Target, the transcriptional regulator MraZ from Gammaproteobacteria: MFRGYDELTMDAKGRIGLPTRYHDRVLAECQGKFVLTVDLREPCLVLYPLTEWEGIEARFNALPGSNPAIAMLKRRILGYATEISLDSAGRFLISPELRQFARLDKHVVLAGQGKKCEIWLKATWDALQAQILAEDFSAADLAQAIDTLAL

Starting minibinder, 89 residues: MNYKNLGNKDYALAAANMWLFDANLFLDYVKETGIRVKKATKIIKKIKVKIKKLRKVAEKGGKGAVKEAEKIVMEIESLFSDLFTLLKQ

In silico complex, binder last:
């Protein structure tokens, strides 16, 4: 289970390190193996433990490929999906193509999203967080979300 | 998409990259399937022109950049919708 966020530094080769608090769990649950791909809606990357990815891939493979929208979804998320493994230092490589997609530079954010992580350019992440804090959400919208979660 | 985010240069440029990736996926799809290649390619070219315009607006920034970027993005989304409709036929 991935939660919170971490500001990370990408090295010159394009590697970032998975935060150490995740290392024991990911070694136990997926042997340090992940799939890295692009997000369906936002200009960020998504990192799935391999075990979680296998379920997602099976659902996509069951969809009819003749539908143009489904064909595009498959090409986007499956076509750019790359299996990665953590190295002995807990780092993984982000390909140049994926770095270009998300406009990644030295400063990135890894954001936990439950069963997956997102990887963002820090400047983009900071702007989105500032926008969320400035949004005029109604108290009713917030109350409804809290009620849904039984918090 | 939250259009207010388009006022941030980094977000707008990243969205432009994402849509260019999508446009190229559609181009590969129509070339591979042969479905409506001529008409689809024309729409894809229009999308790429709008993406270039979005990048210029995002790089320039300044007053009114959000509204200008919103207009361009609505046009991009409409063109992608046209493309989906064309390919379903």
């Amino acid at each position: 289970m991935f939660r919170g966020y971490d500001e990370l530094t990408m090295d010159a080769k394009g590697r970032i390190g998975l935060p150490t608090r995740y290392h024991d769990r990911v070694l136990a649950e997926c042997q340090g193996k992940f799939v890295l791909t692009v997000d369906l809606r936002e200009p960020c990357l998504v990192l799935y433990p391999l075990t979680e990815w296998e379920g997602i891939e099976a659902r996509f493979n069951a969809l009819p490929g003749s539908n143009p929208a489904i064909a595009m979804l498959k090409r986007r998320i499956l076509g750019y999906a790359t299996e990665i493994s953590l190295d002995s230092a807990g780092r993984f490589l982000i390909s140049p193509e994926l770095r270009q997609f998300a406009r990644l530079d030295k400063h990135v954010v890894l954001a936990g999203q439950g069963k997956k992580c997102e990887i963002w350019l820090k400047a983009t992440w900071d702007a989105l967080q500032a926008q969320i804090l400035a949004e005029d959400f109604s108290a009713a919208d917030l109350a409804q979300a809290i009620d849904t979660l039984a918090l | 998409m939250n259009y207010k985010n388009l006022g941030n240069k980094d977000y707008a440029l990243a969205a432009a990259n994402m849509w260019l990736f999508d446009a190229n996926l559609f181009l590969d799809y129509v070339k591979e399937t042969g479905i409506r290649v001529k008409k689809a390619t024309k729409i894809i070219k229009k999308i790429k022109v709008k993406i270039k315009k979005l990048r210029k607006v995002a790089e320039k920034g300044g007053k009114g950049a959000v509204k200008e970027a919103e207009k361009i993005v609505m046009e991009i989304e409409s063109l992608f919708s046209d493309l989906f409709t064309l390919l379903k036929q």

The site includes the target's loop at Arg41 to Pro43 and its stretches from Pro68 to Tyr80, Glu97 to Arg103 and Trp120 to Glu135. The binder meets it mainly through helix 1, assisted by its N-terminal loop and helix 3. All structures and binding changes here are computed, and none has been confirmed by measurement. Each mutant is compared with the parent sequence, the best design so far.

## Mutant 1: F21D

The binder's Phe21, in helix 1, rests on the target's Tyr80 and Phe101. Does F21D weaken binding?

Prediction: Yes, greatly. The mutant cannot be placed reliably on the target. A small, charged aspartate is probably a poor partner for two aromatic rings.

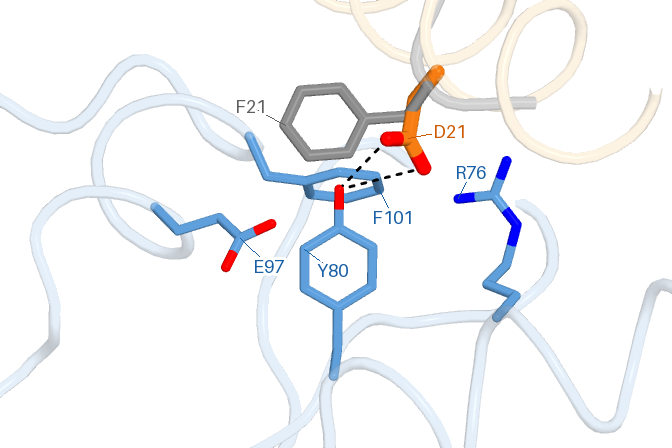
F21D beside the target's Arg76, Tyr80, Glu97 and Phe101, with the old side chain gray, the new one orange and target residues blue. Each close-up shows one of several predicted models, with close polar atoms joined by dashes; the discussion ignores those that don't recur across predictions.

## Mutant 2: A15V

The binder's Ala15, in helix 1, grazes the target's Pro43. Does A15V weaken or strengthen the association?

Prediction: It strengthens it, and becomes the parent sequence. Valine also just grazes Pro43, so any benefit may be indirect. The binder's Asn17 gains a hydrogen bond to the target's Phe101 backbone, although its Asp10 loses a salt bridge to Arg103.

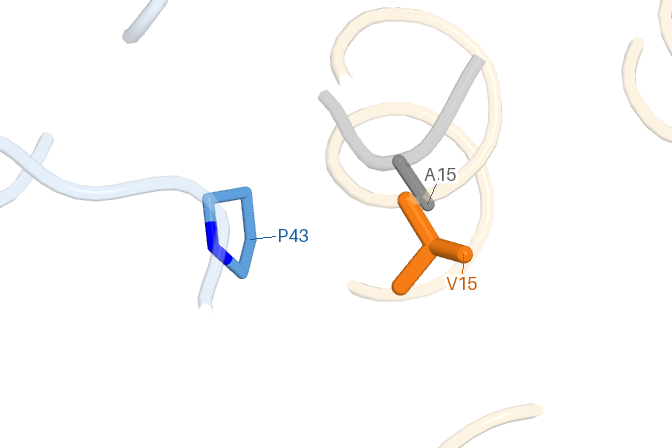
A15V near the target's Pro43.

## Mutant 3: F21I

The binder's Phe21 now lies against the target's Gln100 and Phe101. How does F21I affect complex formation?

Prediction: It is disfavoured. Isoleucine touches Tyr80 and Phe101 but misses Gln100, and the binder's Leu25 leaves Tyr80. A branched hydrophobe seems to fit less well than a flat ring.

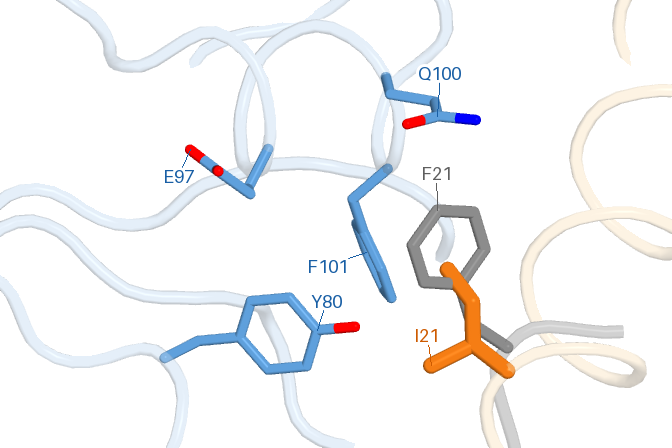
F21I among the target's Tyr80, Glu97, Gln100 and Phe101.

## Mutant 4: M74A

The binder's Met74, in helix 3, has no lasting target contact. Does M74A help or harm binding?

Prediction: Neither, really. Alanine also stays clear of the target, which likely explains the tolerance. The swap is not kept.

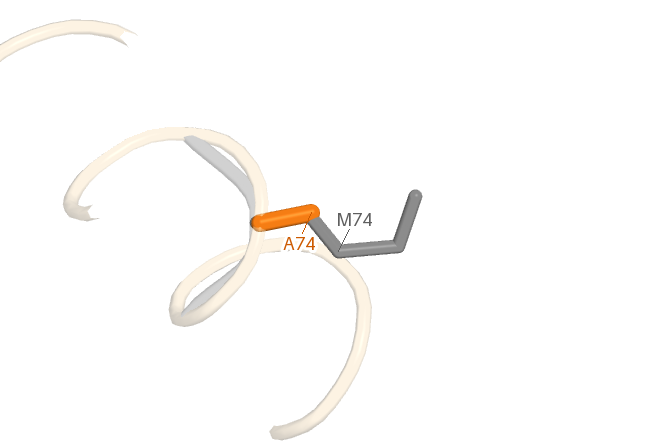
M74A, with no target residue close enough to draw.

## Mutant 5: N5L and A14Q

The binder's Asn5, in the N-terminal loop, touches the target's Gln131, and its Ala14, in helix 1, touches Pro43. Could N5L with A14Q weaken the interaction?

Prediction: Unlikely; it should stay similar. Leucine adds contacts with the target's Ala127 and Leu128, while glutamine hydrogen-bonds to Thr124 and the backbone of Pro43 and Ala102. The extra contacts bring no net gain, and neither swap is kept.

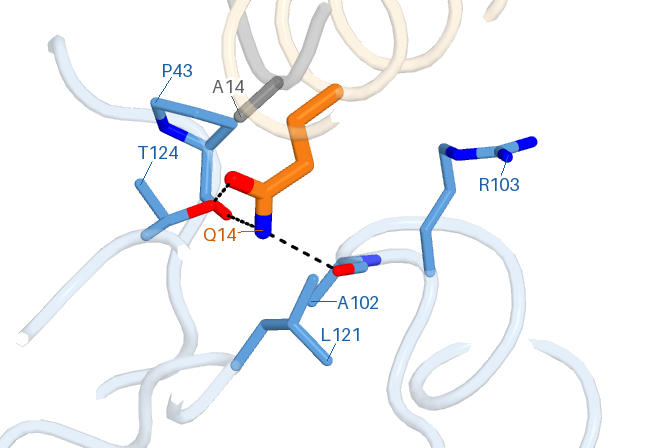
A14Q among the target's Pro43, Ala102, Arg103, Leu121 and Thr124.

## Mutant 6: N5L

The binder's Asn5 still meets the target's Gln131. Does N5L alone weaken binding?

Prediction: No, binding looks unaffected. Leucine again spans Ala127, Leu128 and Gln131, but a loop may be too mobile to profit. Asn5 stays.

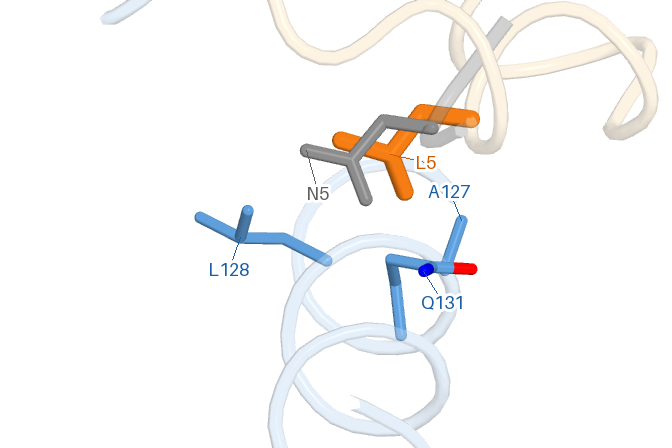
N5L beside the target's Ala127, Leu128 and Gln131.

## Mutant 7: A14I and F26V

In helix 1, the binder's Ala14 touches the target's Pro43, and its Phe26 touches Met72. Does A14I with F26V weaken or strengthen the association?

Prediction: It weakens it sharply. Isoleucine additionally reaches Ala102 and Arg103, valine keeps Met72, and the binder's Tyr11 loses its hydrogen bond to Glu42. Crowding at 14 or lost bulk at 26 could be responsible.

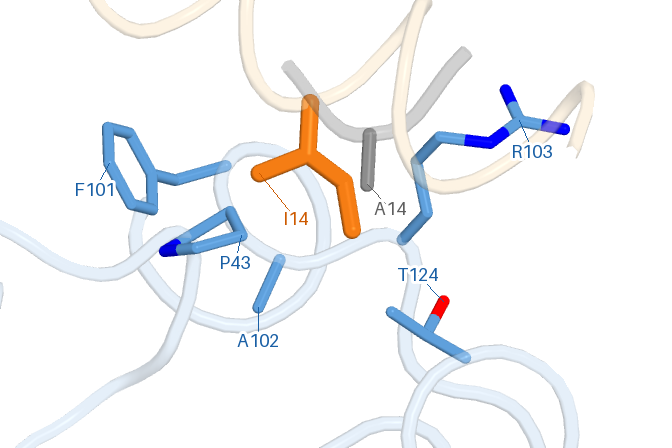
A14I among the target's Pro43, Phe101, Ala102, Arg103 and Thr124.

## Mutant 8: L13S and K88Y

The binder's Leu13, in helix 1, brushes the target's Arg103, and its Lys88, near the C-terminus, rests on Pro68. What do L13S and K88Y do to complex formation?

Prediction: They disfavour it. Serine still brushes Arg103 and tyrosine adds Asn67, but the binder's Phe84 leaves Met72. Serine may destabilize the helix, though either swap could be at fault.

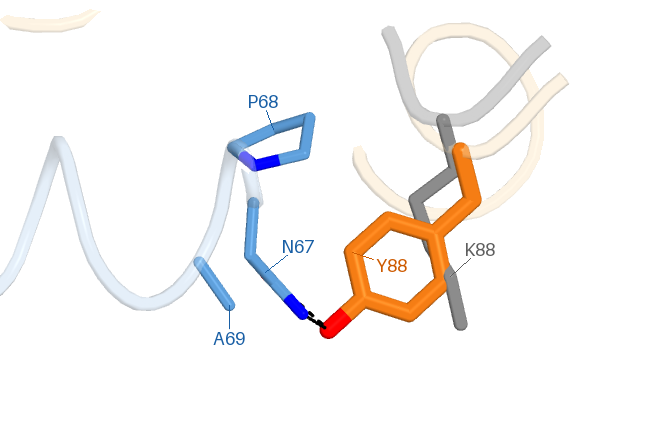
K88Y beside the target's Asn67, Pro68 and Ala69.

## Mutant 9: F26Y and K88R

The binder's Phe26 contacts the target's Met72, and its Lys88 contacts Pro68. Does F26Y with K88R help or harm binding?

Prediction: It harms it badly. Both new residues keep the same partners, so the contacts offer no explanation. Position 26 may need a large, wholly nonpolar side chain, but neither swap there is tested alone.

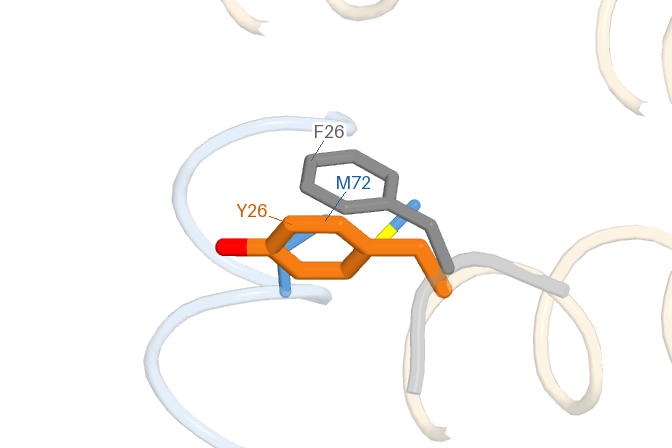
F26Y beside the target's Met72.

## Mutant 10: T41I and A69I

The binder's Thr41, in helix 2, and Ala69, in helix 3, make no steady contact with the target. Could T41I with A69I weaken the interaction?

Prediction: Unlikely; it should strengthen it, and both swaps join the parent sequence. Neither isoleucine settles against the target, yet the binder's Tyr3 gains a hydrogen bond to the target's Arg41 backbone and its Tyr11 reaches Leu128. One or both swaps may firm up the binder's fold.

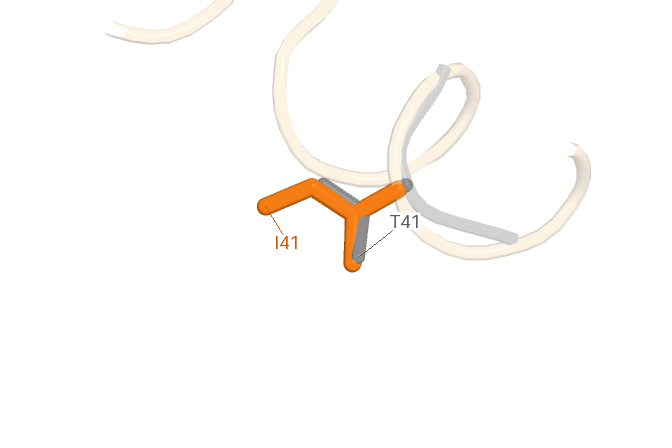
T41I, with no target residue close enough to draw.

## Mutant 11: A14Q

The binder's Ala14 now sits against the target's Pro43 and Thr124. Does A14Q alone weaken binding?

Prediction: Yes, it does. Glutamine makes the same hydrogen bonds as before, but the binder's Tyr3 and Tyr11 lose their newly gained contacts. The longer side chain may displace its neighbours, which would cost more in this parent sequence.

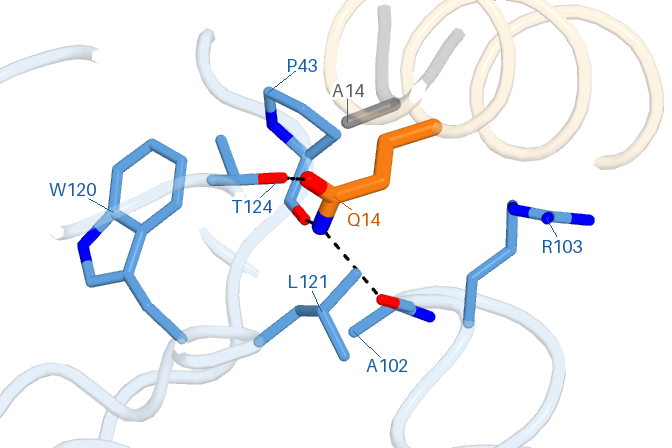
A14Q among the target's Pro43, Ala102, Arg103, Trp120, Leu121 and Thr124.

## Mutant 12: F21I

The binder's Phe21 now touches the target's Tyr80, Gln100 and Phe101. Does F21I weaken or strengthen the association here?

Prediction: It weakens it. Once more Gln100 is missed and the binder's Leu25 leaves Tyr80, suggesting that shape matters as well as hydrophobicity.

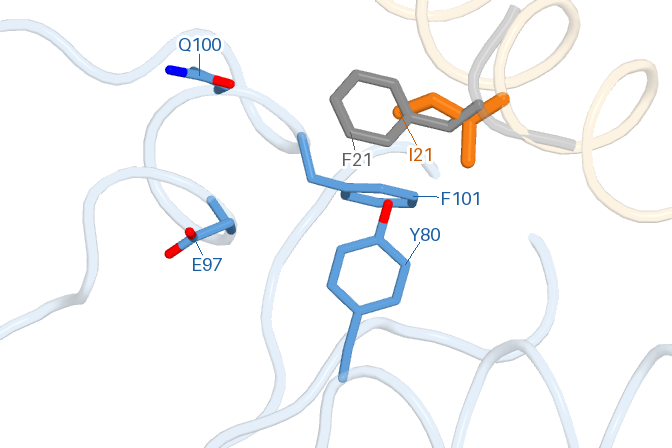
F21I among the target's Tyr80, Glu97, Gln100 and Phe101.

## Mutant 13: N5L and K88S

The binder's Asn5 meets the target's Gln131, while its Lys88 now only skims Pro68. How does N5L with K88S affect complex formation?

Prediction: It is disfavoured. Leucine adds Ala127 and Leu128, and serine skims Pro68. The binder's Tyr3 loses its bond to Arg41 and its Tyr11 leaves Leu128, perhaps because leucine competes for that surface.

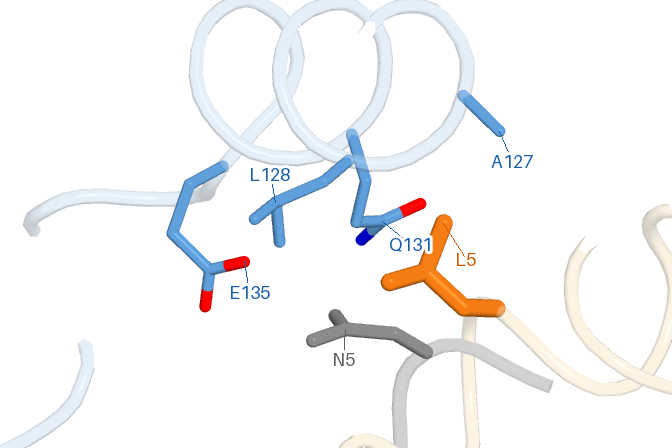
N5L near the target's Ala127, Leu128, Gln131 and Glu135.

## Mutant 14: A14Q and F21I

The binder's Ala14 touches the target's Pro43 and Thr124, and its Phe21 touches Tyr80, Gln100 and Phe101. Does A14Q with F21I help or harm binding?

Prediction: It harms it severely. Glutamine bonds to Ala102 and Thr124, but isoleucine misses Gln100, and the binder's Tyr3 and Met18 both let go of Arg41. The two separate penalties appear to add up.

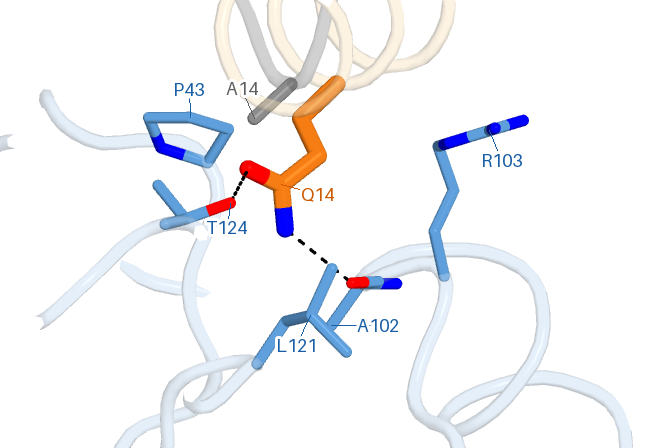
A14Q among the target's Pro43, Ala102, Arg103, Leu121 and Thr124.

## Mutant 15: Y29Q

The binder's Tyr29, in helix 1, covers the target's Pro68, Ala71, Met72 and Arg75. Could Y29Q weaken the interaction?

Prediction: Yes, it likely does. Glutamine retains only Arg75, and its amide probably suits this largely nonpolar patch poorly.

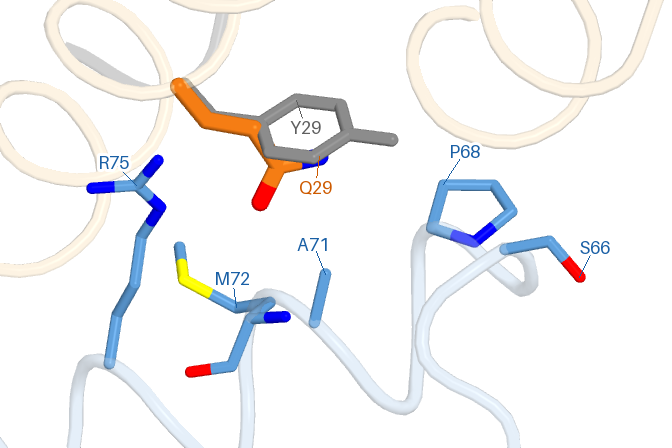
Y29Q near the target's Ser66, Pro68, Ala71, Met72 and Arg75.

## Mutant 16: K88S

The binder's Lys88 lightly touches the target's Pro68. Does K88S alone weaken binding?

Prediction: No, binding looks unaffected, and Lys88 stays. Serine's contact is equally marginal. The loss in mutant 13 therefore seems to come from N5L in this parent sequence, or from the pairing.

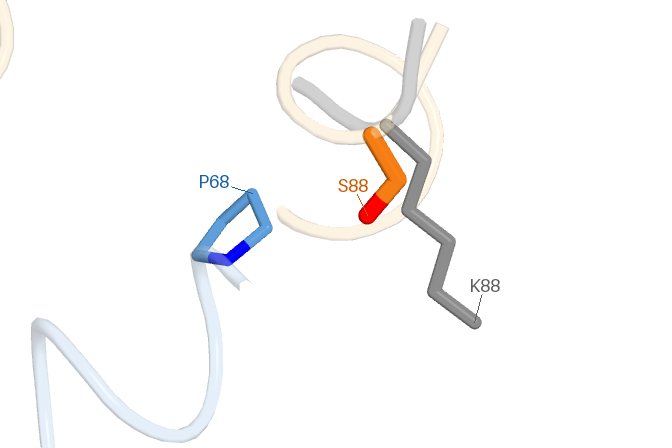
K88S near the target's Pro68.

## Mutant 17: V15Q and E32K

In helix 1, the binder's Val15 grazes the target's Pro43, and its Glu32 forms a salt bridge with Arg75. Does V15Q with E32K weaken or strengthen the association?

Prediction: It weakens it greatly. Glutamine still grazes Pro43, while lysine puts a positive charge beside Arg75, even though the binder's Asp28 takes up a salt bridge there. Repulsion is plausible, but losing valine may also matter.

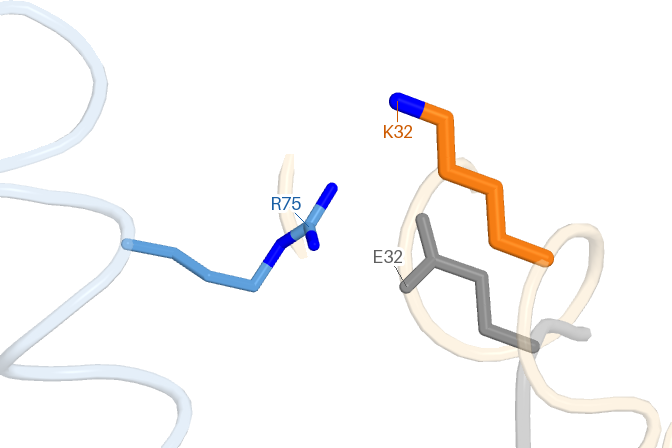
E32K beside the target's Arg75.

## Mutant 18: Y29M

The binder's Tyr29 lies across the target's Pro68, Ala71, Met72 and Arg75. What does Y29M do to complex formation?

Prediction: It leaves it about the same, so Tyr29 stays. Methionine keeps Ala71 and Arg75. Since it fares better than glutamine, nonpolar character seems more important here than a ring.

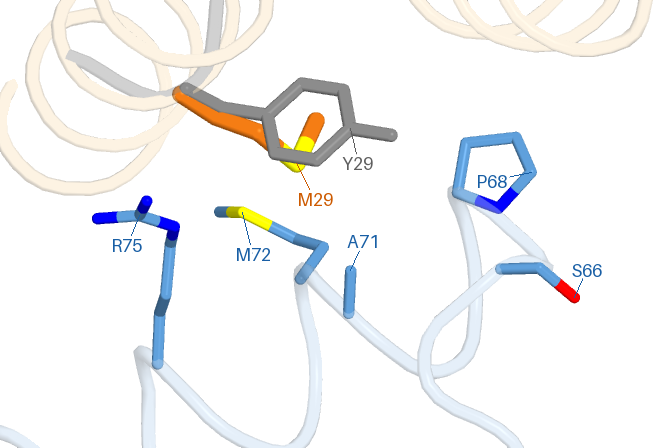
Y29M near the target's Ser66, Pro68, Ala71, Met72 and Arg75.

## Mutant 19: N17Y

The binder's Asn17, in helix 1, hydrogen-bonds to the backbone of the target's Gln100 and Phe101 and touches Arg103. Does N17Y help or harm binding?

Prediction: It harms it badly. Tyrosine keeps Arg103 but loses both hydrogen bonds, probably because its bulky ring cannot approach the backbone as a compact amide does.

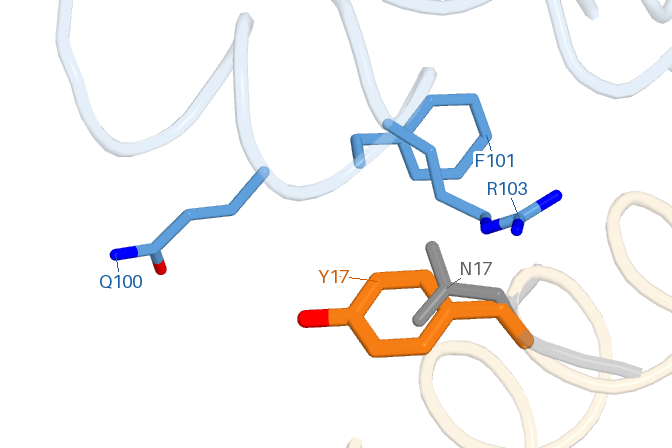
N17Y beside the target's Gln100, Phe101 and Arg103.

## What MraZ wants from a binder

The best design is mutant 10, which carries A15V, T41I and A69I and is predicted to bind far better than the start.

Final sequence: MNYKNLGNKDYALAVANMWLFDANLFLDYVKETGIRVKKAIKIIKKIKVKIKKLRKVAEKGGKGAVKEIEKIVMEIESLFSDLFTLLKQ

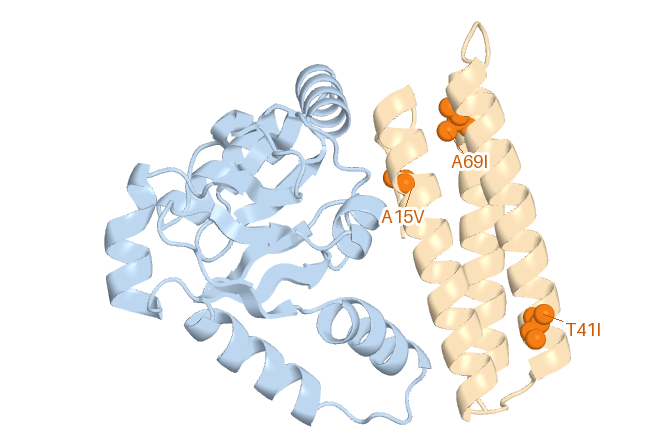
The final complex, with the target pale blue, the binder pale orange and the side chains that differ from the start as orange spheres.

The predictions favor an interface carried by the binder's helix 1. Position 17 suits a small amide that bonds to the target's backbone, 21 an aromatic ring against the target's Tyr80 and Phe101, and 29 a sizeable hydrophobic side chain. Alanine is the safest choice at 14. Paired swaps suggest, less firmly, keeping Phe26 on the target's Met72 and Glu32 opposite its Arg75. The binder's Tyr11, Met18, Asp22 and Leu25 also engage the target but remain untested.

The predicted gains come from β-branched hydrophobes with little or no target contact: the binder's Val15, and its Ile41 and Ile69 as a pair. The predictions argue against aspartate or isoleucine at 21, tyrosine at 17, glutamine at 29 and probably positive charge facing the target's Arg75. Enlarging position 5 or 14 adds contacts without any predicted benefit.